# A Minibinder for a DNA Transformation Protein

The binder covers a surface of DNA transformation protein made of β-strands and adjoining loops, where aromatic and methionine side chains lie beside polar and positively charged ones. It is an 83-residue minibinder with three helices and a C-terminal tail.

Target sequence, possibly a single domain: MSVSNDFLEYILDQFSAWDDVSTQRMFGGAGLYRHGKMFGLVFDDVAYLKVDETNRGKYEESGSSPFKPFPERPTSVSYFEIPADILEDPEELIEWSAESLSIQQKRK

Starting binder sequence: QSEEEKRRKLSRRERRLLRISRRYARALAEAETQEEAKNAVYAQDRLLEFVKDSDPELARHFYGTGWLAAFEVYDAGVDIIID

Co-folded model of the target and the binder:
């Protein structure tokens, strides 16, 4: 129950055209960072992006679920699964990820 | 299942590992540099590698606790969604 090296390598390859993306392994997954801000995460070979009211609709329309730190609890956090067709398309992935980074760059 | 029922099932080993995990999560939350945060994450992750092979559900619980602590540091604006 942890992220594989192959999956992290795949994720970084998908981001290769977007500079300054880095990962840090943590807690069965990894944080995804750009310019010092966490814009996404990976857990158990599933990738997630930060979501708020401005971008949530398209994740829900795709059937994406939010990350559950504790699978047995009804609570989730505001990181949603990246749809497979988006993850496989680097240009779309970077576009969706830039939205997530913009959320993190704005203070709440 | 209630938090009391889950806590009631914890063994002495599980309670010790939970205390250690909470100490690293607190060290992460109190980190003043990226290096301190990275060190706290690495220490906790290494502990959990040992646990996941022998008790994957216990490791999964510690991963959840770790992520909540990480969000306090890296995304204090994370929303909690309740169904």
């Amino acid at each position: 129950m942890s992220v594989s090296n192959d999956f992290l390598e795949y994720i970084l390859d998908q981001f290769s055209a977007w500079d300054d993306v880095s990962t840090q392994r943590m807690f069965g997954g990894a944080g995804l960072y750009r310019h010092g801000k966490m814009f996404g995460l990976v857990f158990d070979d599933v990738a997630y992006l930060k979501v708020d009211e401005t971008n949530r609709g398209k994740y829900e329309e795709s059937g994406s679920s939010p990350f559950k730190p504790f699978p047995e609890r009804p609570t989730s956090v505001s990181y949603f699964e990246i749809p497979a067709d988006i993850l496989e398309d680097p240009e779309e992935l970077i576009e969706w990820s830039a939205e997530s980074l913009s959320i993190q760059q704005k203070r709440k | 299942q209630s938090e009391e029922e889950k806590r009631r099932k914890l063994s002495r080993r599980e309670r010790r590992l939970l205390r250690i995990s909470r100490r690293y999560a607190r060290a992460l939350a109190e980190a003043e540099t990226q290096e301190e945060a990275k060190n706290a994450v690495y220490a906790q992750d290494r502990l959990l590698e040992f646990v996941k092979d022998s008790d994957p559900e216990l490791a999964r619980h510690f991963y959840g606790t770790g992520w909540l602590a990480a969000f306090e540091v890296y995304d204090a604006g994370v929303d909690i969604i309740i169904d």

All structures here are predictions, and the changes in binding are computed from them rather than measured. Each trial alters the template, the best design so far, which is replaced only when a variant outranks it. Residues belong to the binder unless marked as the target's.

## The base of the tail and the middle of helix 3

Trial 1 makes the substitution D79L in the tail, where the aspartate's backbone hydrogen-bonds to target S78. Predicted binding is reduced. The variant cannot be placed reliably on the target, and backbone bonds alone do not explain why; this site may prefer a polar side chain.

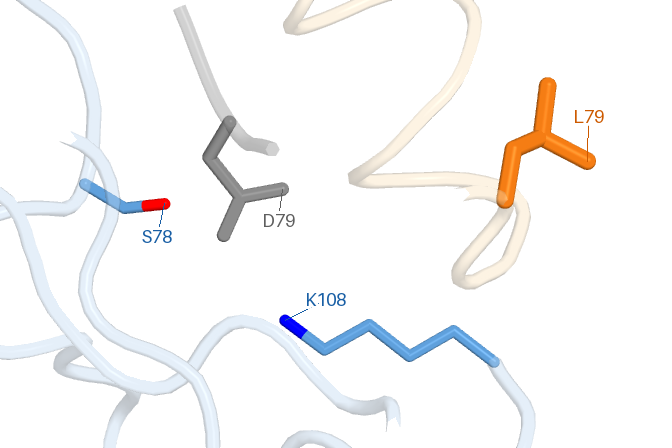
D79L laid onto the template's pose near target S78 and K108, with the old side chain gray, the new one orange and target residues blue. The close-ups each come from a single predicted structure, whose polar contacts are dashed; only those that persist from model to model count as bonds in the text.

In trial 2, D75Y replaces an aspartate that forms a salt bridge with target K50 and hydrogen bonds with target Y79 and Q104. The substitution is computed to be unfavorable. No dependable pose emerges, but a large neutral ring probably suits this polar cluster less well than a compact carboxylate.

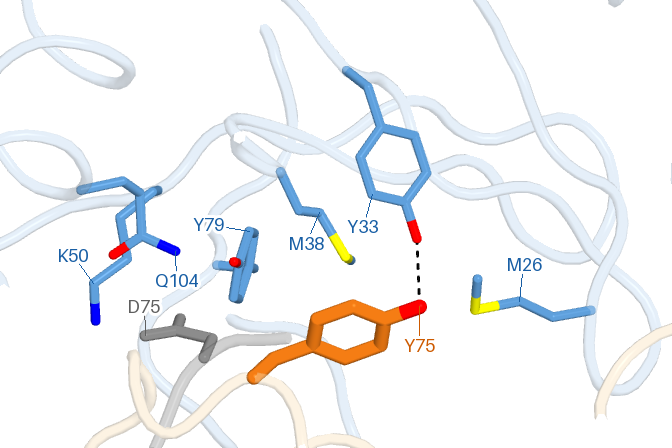
D75Y among target residues including K50, Y79 and Q104.

Trial 3 tests G64F+W67Y. G64 grazes target P69 and F70, while W67 packs against target M26, F27, G29, A30, L41, F43 and F67 and hydrogen-bonds to the backbone of target F27. Predicted affinity decreases sharply, and the binding geometry becomes uncertain. Tyrosine probably cannot fill the indole's pocket, although the two substitutions are not separated here.

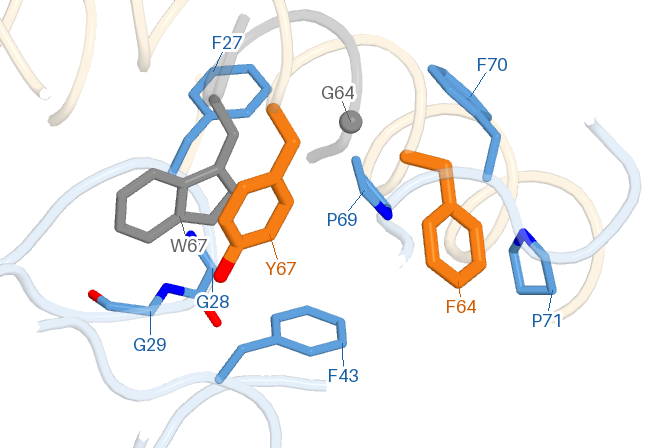
G64F+W67Y with target residues including F27, F43, P69 and F70.

Trial 4, D75W, returns to the aspartate that engages target K50, Y79 and Q104. Predicted binding is weaker, again without a trustworthy pose. Both aromatic replacements remove charge and add bulk, and either effect could be responsible.

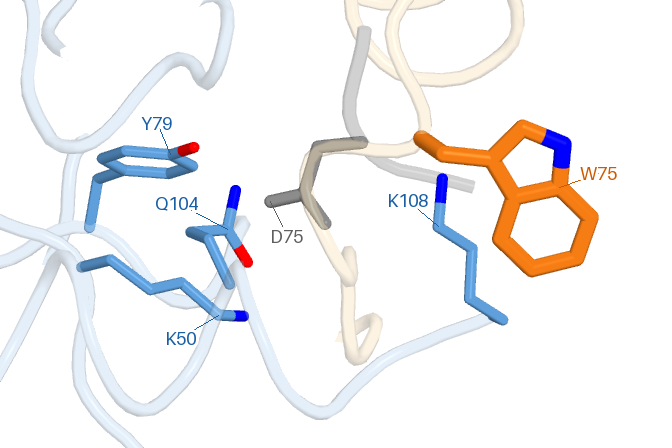
D75W with target K50, Y79, Q104 and K108.

## Helix 3 and its neighboring helices

Trial 5 combines Y63M+I82L. Y63 rests against target F27, G28 and F43, and I82 against target T75. Predicted binding is improved, and both substitutions enter the template. M63 touches target F43 and L82 keeps target T75, while Y24, V41 and A76 gain contacts with target F27, R25 and R107, respectively. A flexible methionine may let the helices settle better than a rigid ring does, though its share of the gain is unknown.

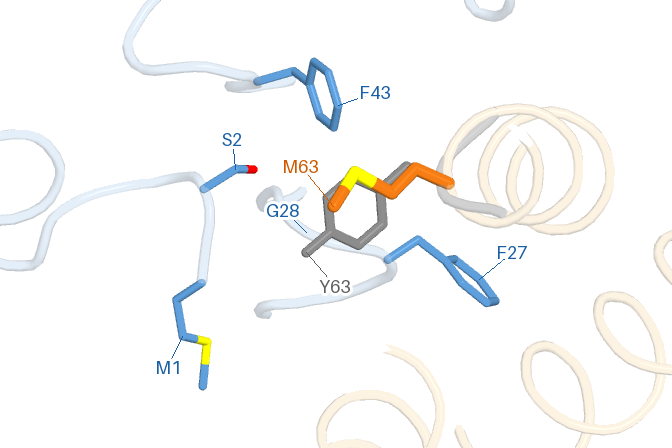
Y63M with target M1, S2, F27, G28 and F43.

Trial 6 introduces A76I+I80V. A76 lies against target Q104, R107 and K108, with a backbone hydrogen bond to the glutamine, and I80 touches target T75. The pair is expected to hurt. The binder shifts, leaving I76 only brushing target R107 and V80 against target K108. A branched side chain may fit poorly where alanine sat close to the target's helix, but I80V could also contribute.

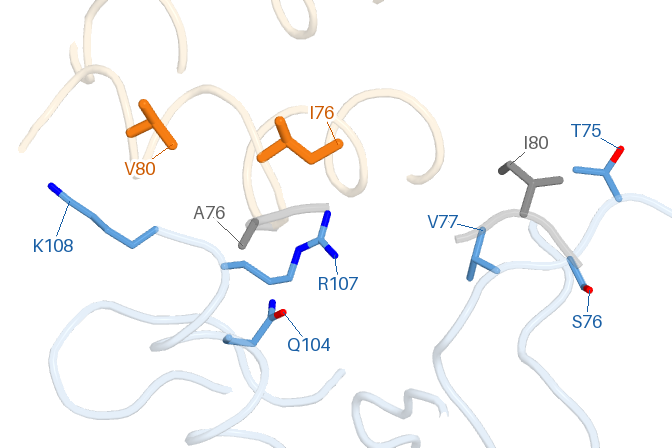
A76I+I80V with target residues including T75, Q104, R107 and K108.

In trial 7, A25W enlarges a helix 1 alanine that contacts target F27. Predicted binding is essentially unchanged, so the template keeps alanine. W25 finds no lasting partner, and Y24 loses target F27 as V41 and D45 gain it. These exchanges may roughly cancel.

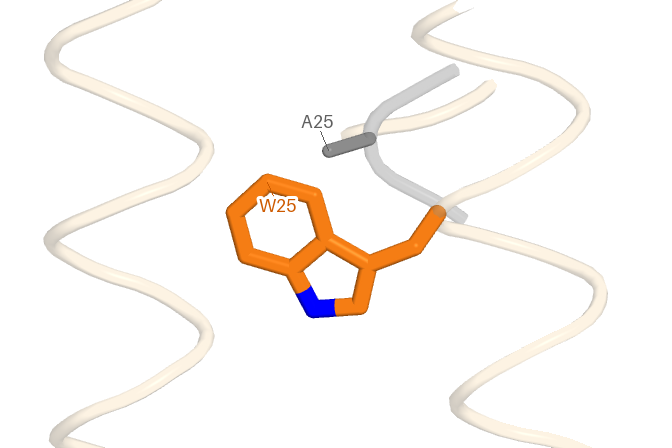
A25W, with the old binder laid onto the new pose and no target residue close enough to draw.

Trial 8 makes L48I+Y74L. L48, in helix 2, only just reaches target G28, whereas Y74 lies against target M26, Y33 and M38. Predicted affinity increases greatly, and both substitutions are carried forward. I48 now meets target F27, and L74 touches target M26. Nearby, A76 gains target M38, and the backbones of A76 and G77 hydrogen-bond to target Y79 and Q104, although D75 loses its salt bridge to target K50 and its contacts with target Y79. The smaller leucine may let the end of helix 3 reseat while isoleucine improves hydrophobic packing; neither can be credited alone.

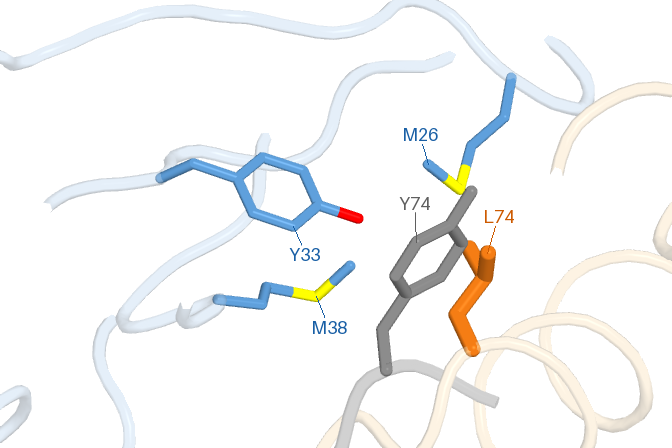
Y74L with target M26, Y33 and M38.

## The patch around target F43, and the tail

Trial 9, M63E, replaces a methionine that now touches target F27 and F43. The substitution is computed to be strongly unfavorable. E63 makes no stable contact, and R60, F62 and W67 each lose an interaction with the target. The likely reason is that two phenylalanines offer a carboxylate nothing to compensate for shedding its water.

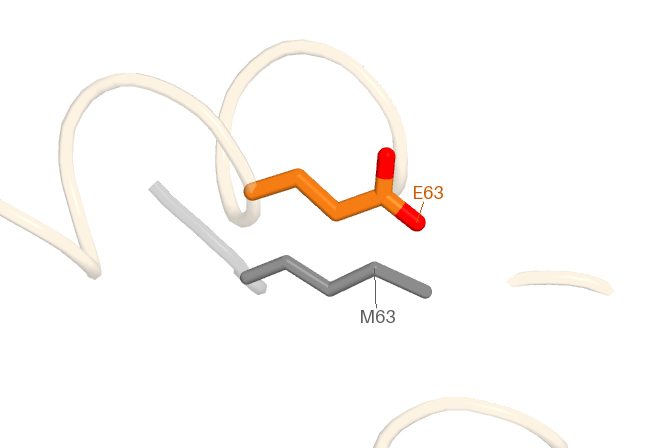
M63E, with the old binder laid onto the new pose and no target residue near enough to show.

Trial 10 tests M63F+I81S. M63 contacts the same two phenylalanines, while I81 packs against target V77, S78 and F80 and pairs its backbone with that of target S76. Predicted binding is much weaker. In a shifted pose, F63 touches target F27, G28 and F43, and S81 moves to target Y33. Loss of a hydrophobic anchor in the tail, a rigid ring at position 63, or both may be responsible.

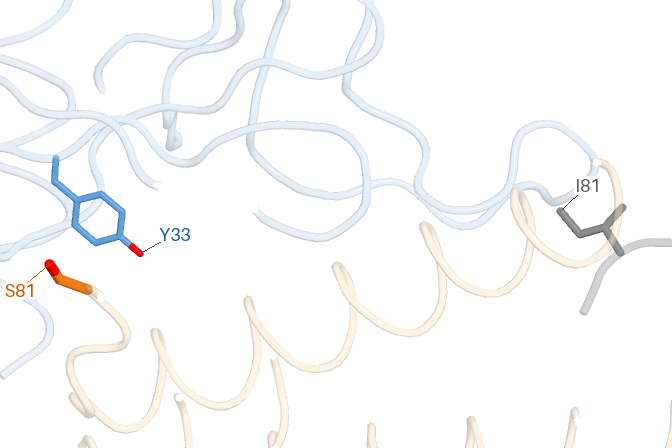
I81S near target Y33, with the old binder laid onto the new pose.

In trial 11, M63L again changes the residue facing target F27 and F43. Predicted affinity stays about level, and methionine is retained. L63 keeps both contacts and reaches target M1, suggesting that another aliphatic side chain can serve here.

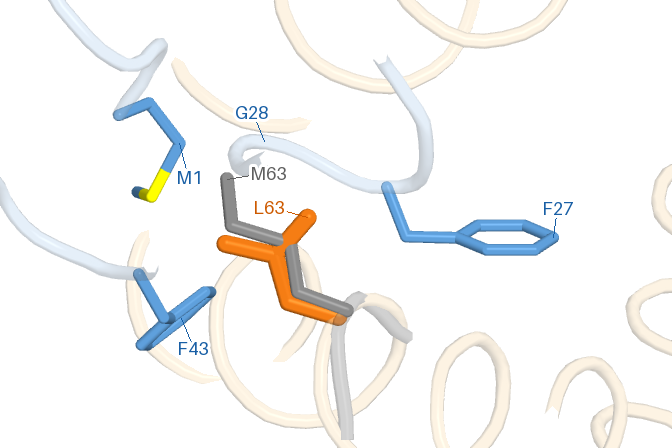
M63L with target M1, F27, G28 and F43.

Trial 12 makes D79E+L82Q. In this template D79 has a salt bridge to target K50 and backbone bonds to target S78, and L82 touches target T75. The pair is computed to be roughly neutral and is not adopted. E79 keeps the backbone bonds without the salt bridge, and Q82 has no persistent contact. The lost interactions therefore seem to contribute little in this pose.

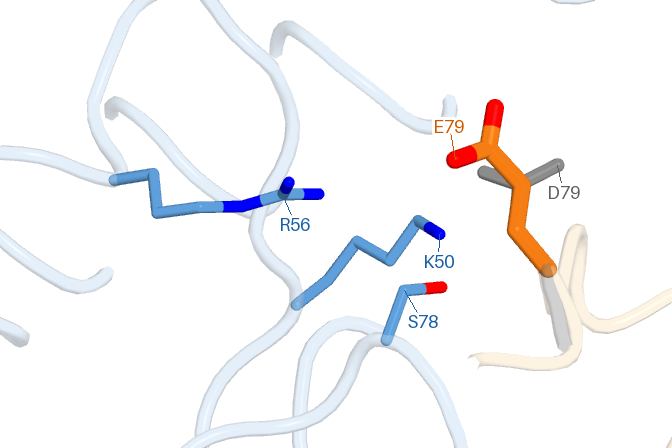
D79E with target K50, R56 and S78.

## Between the target's F70 loop and M26 strand

Trial 13, T65L, changes a helix 3 threonine that lies against target F70. The substitution is expected to help, and it joins the template. Leucine touches the same ring, probably offering a better nonpolar surface and a greater tendency to form helix. The pose also shifts: L28 and V41 meet target F27 in place of Y24 and A25, D45 gains target M26, and E14 loses its salt bridge to target R73. The benefit may therefore not be purely local.

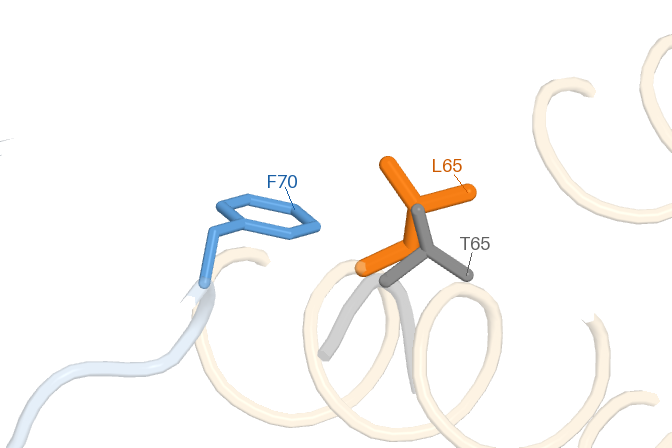
T65L beside target F70.

Trial 14 combines L65I+A70K. L65 rests on target F70, and A70 makes glancing contact with target F27. Predicted binding is greatly reduced. I65 keeps its partner, and K70 touches target M26 and hydrogen-bonds to target Y33. However, the binder moves, W67 loses target A30, L74 loses target M38, and the salt bridge from D75 to target K50, which had re-formed, breaks. The long lysine may displace helix 3, though the β-branched isoleucine could share the cost.

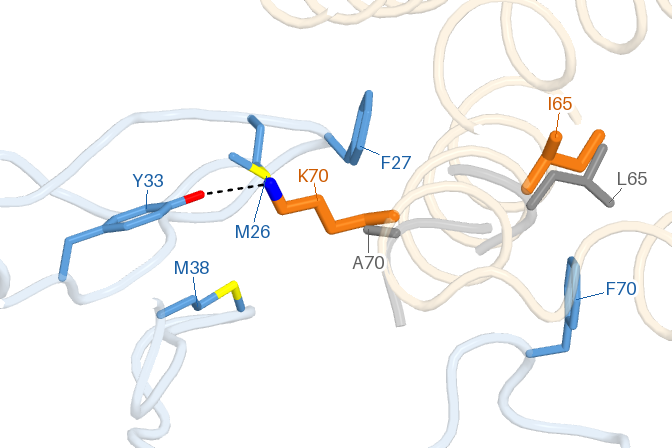
L65I+A70K with target M26, F27, Y33, M38 and F70.

Trial 15 introduces V78H+L82Q. V78 has no consistent partner, while L82 now lies against target Q24 and M26, with a backbone hydrogen bond to the former. Predicted affinity decreases. H78 remains unengaged, and Q82 moves to target Y33. L82Q was tolerated in trial 12, so either leucine matters more in the tail's new location or histidine carries a cost the contacts do not reveal.

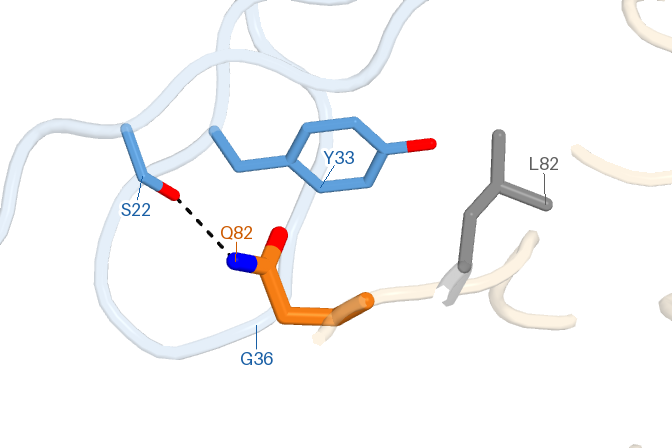
L82Q near target S22, Y33 and G36, with the old binder laid onto the new pose.

In trial 16, M63V shortens a side chain now touching target M1, F27, G28 and F43. Predicted binding is about the same, and the template stands. V63 keeps all but target G28, although W67 loses target A30 and F43. Aliphatic character appears to matter more than length at position 63.

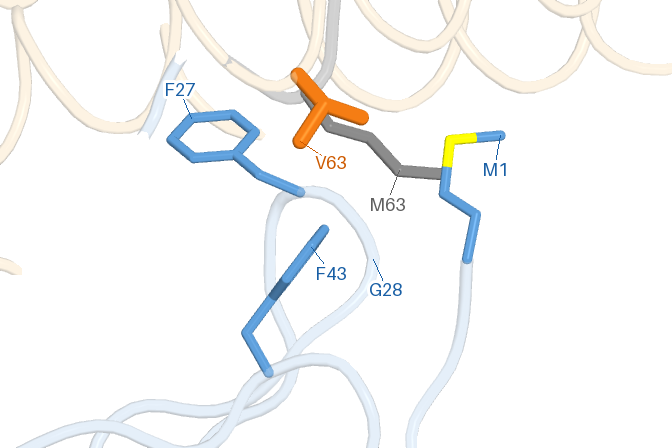
M63V with target M1, F27, G28 and F43.

Trial 17, A70G, removes a methyl group that scarcely reaches target F27. Predicted affinity decreases steeply. G70 has no regular contact, and the binder shifts so that Y24 and A25 again meet target F27 instead of L28 and V41. So faint a contact hardly explains the loss; glycine may instead destabilize the middle of helix 3.

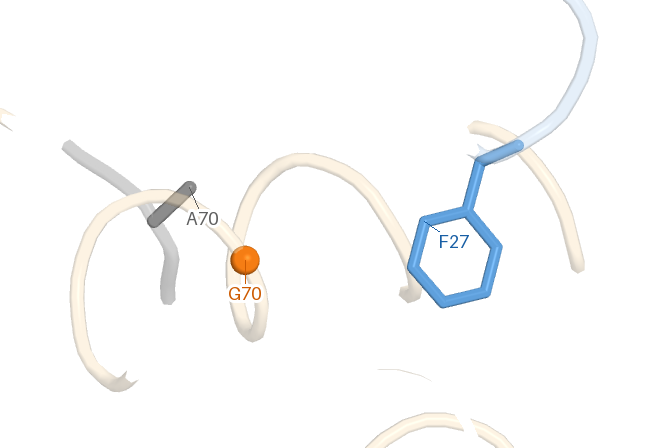
A70G beside target F27.

Trial 18 makes G64Y at the glycine that skims target P69 and F70. Predicted binding is effectively unchanged, and glycine stays. Y64 packs against target F43, P69 and F70, but R60 trades its contacts with target F43, K68 and P69 for a salt bridge to target D44, perhaps offsetting the gain. Tolerance of a ring here points to W67Y as the likelier cause in trial 3, although both the ring and the template differ.

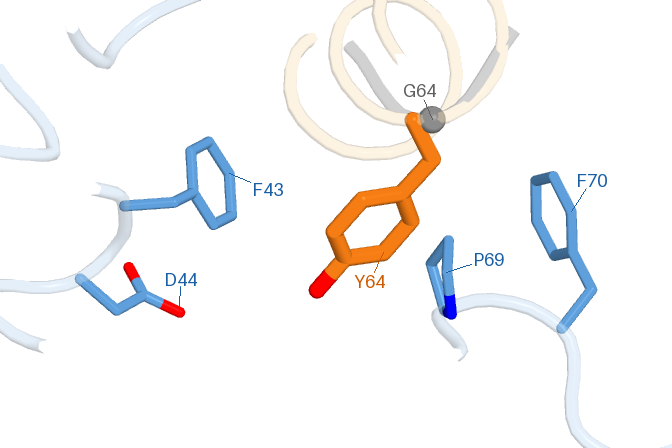
G64Y with target F43, D44, P69 and F70.

In trial 19, L74G removes a side chain that rests on target M38. The substitution is expected to hurt. G74 holds no contact with the target, and both lost hydrophobic packing and a more flexible helix are plausible causes.

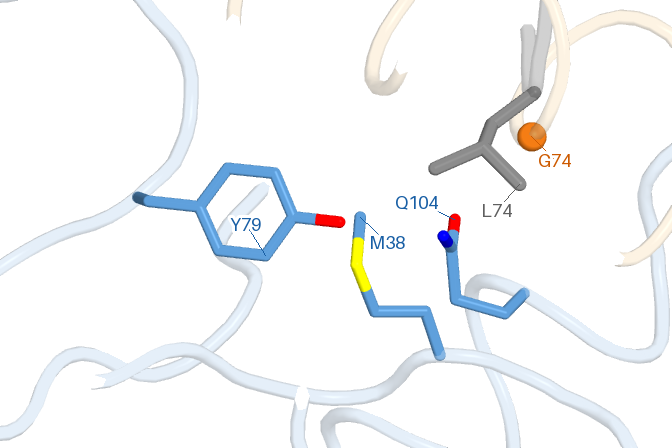
L74G with target M38, Y79 and Q104.

## The whole interface

The best design carries L48I+Y63M+T65L+Y74L+I82L. Its predicted binding is much stronger than that of the starting design, and its interface is modelled with confidence.

Final binder sequence: QSEEEKRRKLSRRERRLLRISRRYARALAEAETQEEAKNAVYAQDRLIEFVKDSDPELARHFMGLGWLAAFEVLDAGVDIILD

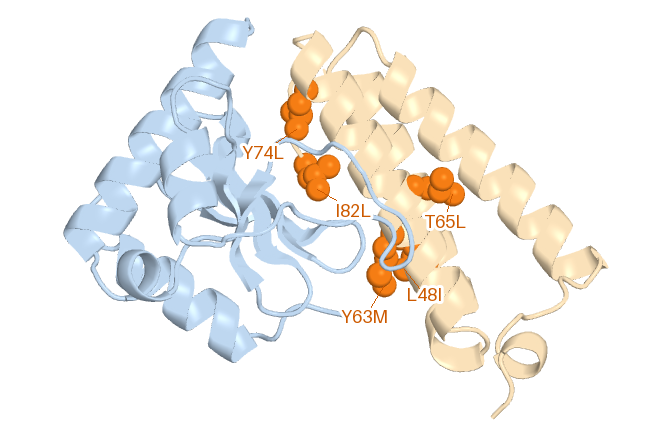
The final complex, with the target pale blue, the binder pale orange and side chains that differ from the start as orange spheres.

The predictions favor a binder that lays a hydrophobic helix across the target's strands. W67 sits at the center, filling a broad pocket and hydrogen-bonding to the backbone of target F27. Beside it F71, which is never varied, covers target L41, F67, V77 and Y79, while L28, V41, Q44, D45 and I48 gather around target F27.

Around these aromatics, the predictions favor aliphatic side chains: methionine, leucine or valine at 63, leucine at 65 against target F70, and alanine at 70. Leucine at 74 is favored together with isoleucine at 48. At the polar edge, aspartate is preferred at 75 near target K50, and an acidic residue suits 79. The tail's partners change with the pose, so the case for hydrophobic residues at 81 and 82 is less certain.

The computed results argue against negative charge at 63, glycine at 70 or 74, large aromatics at 75 and leucine at 79. Tyrosine at 67, lysine at 70, isoleucine at 76 and serine at 81 also look best avoided, though each is tested only as part of a pair.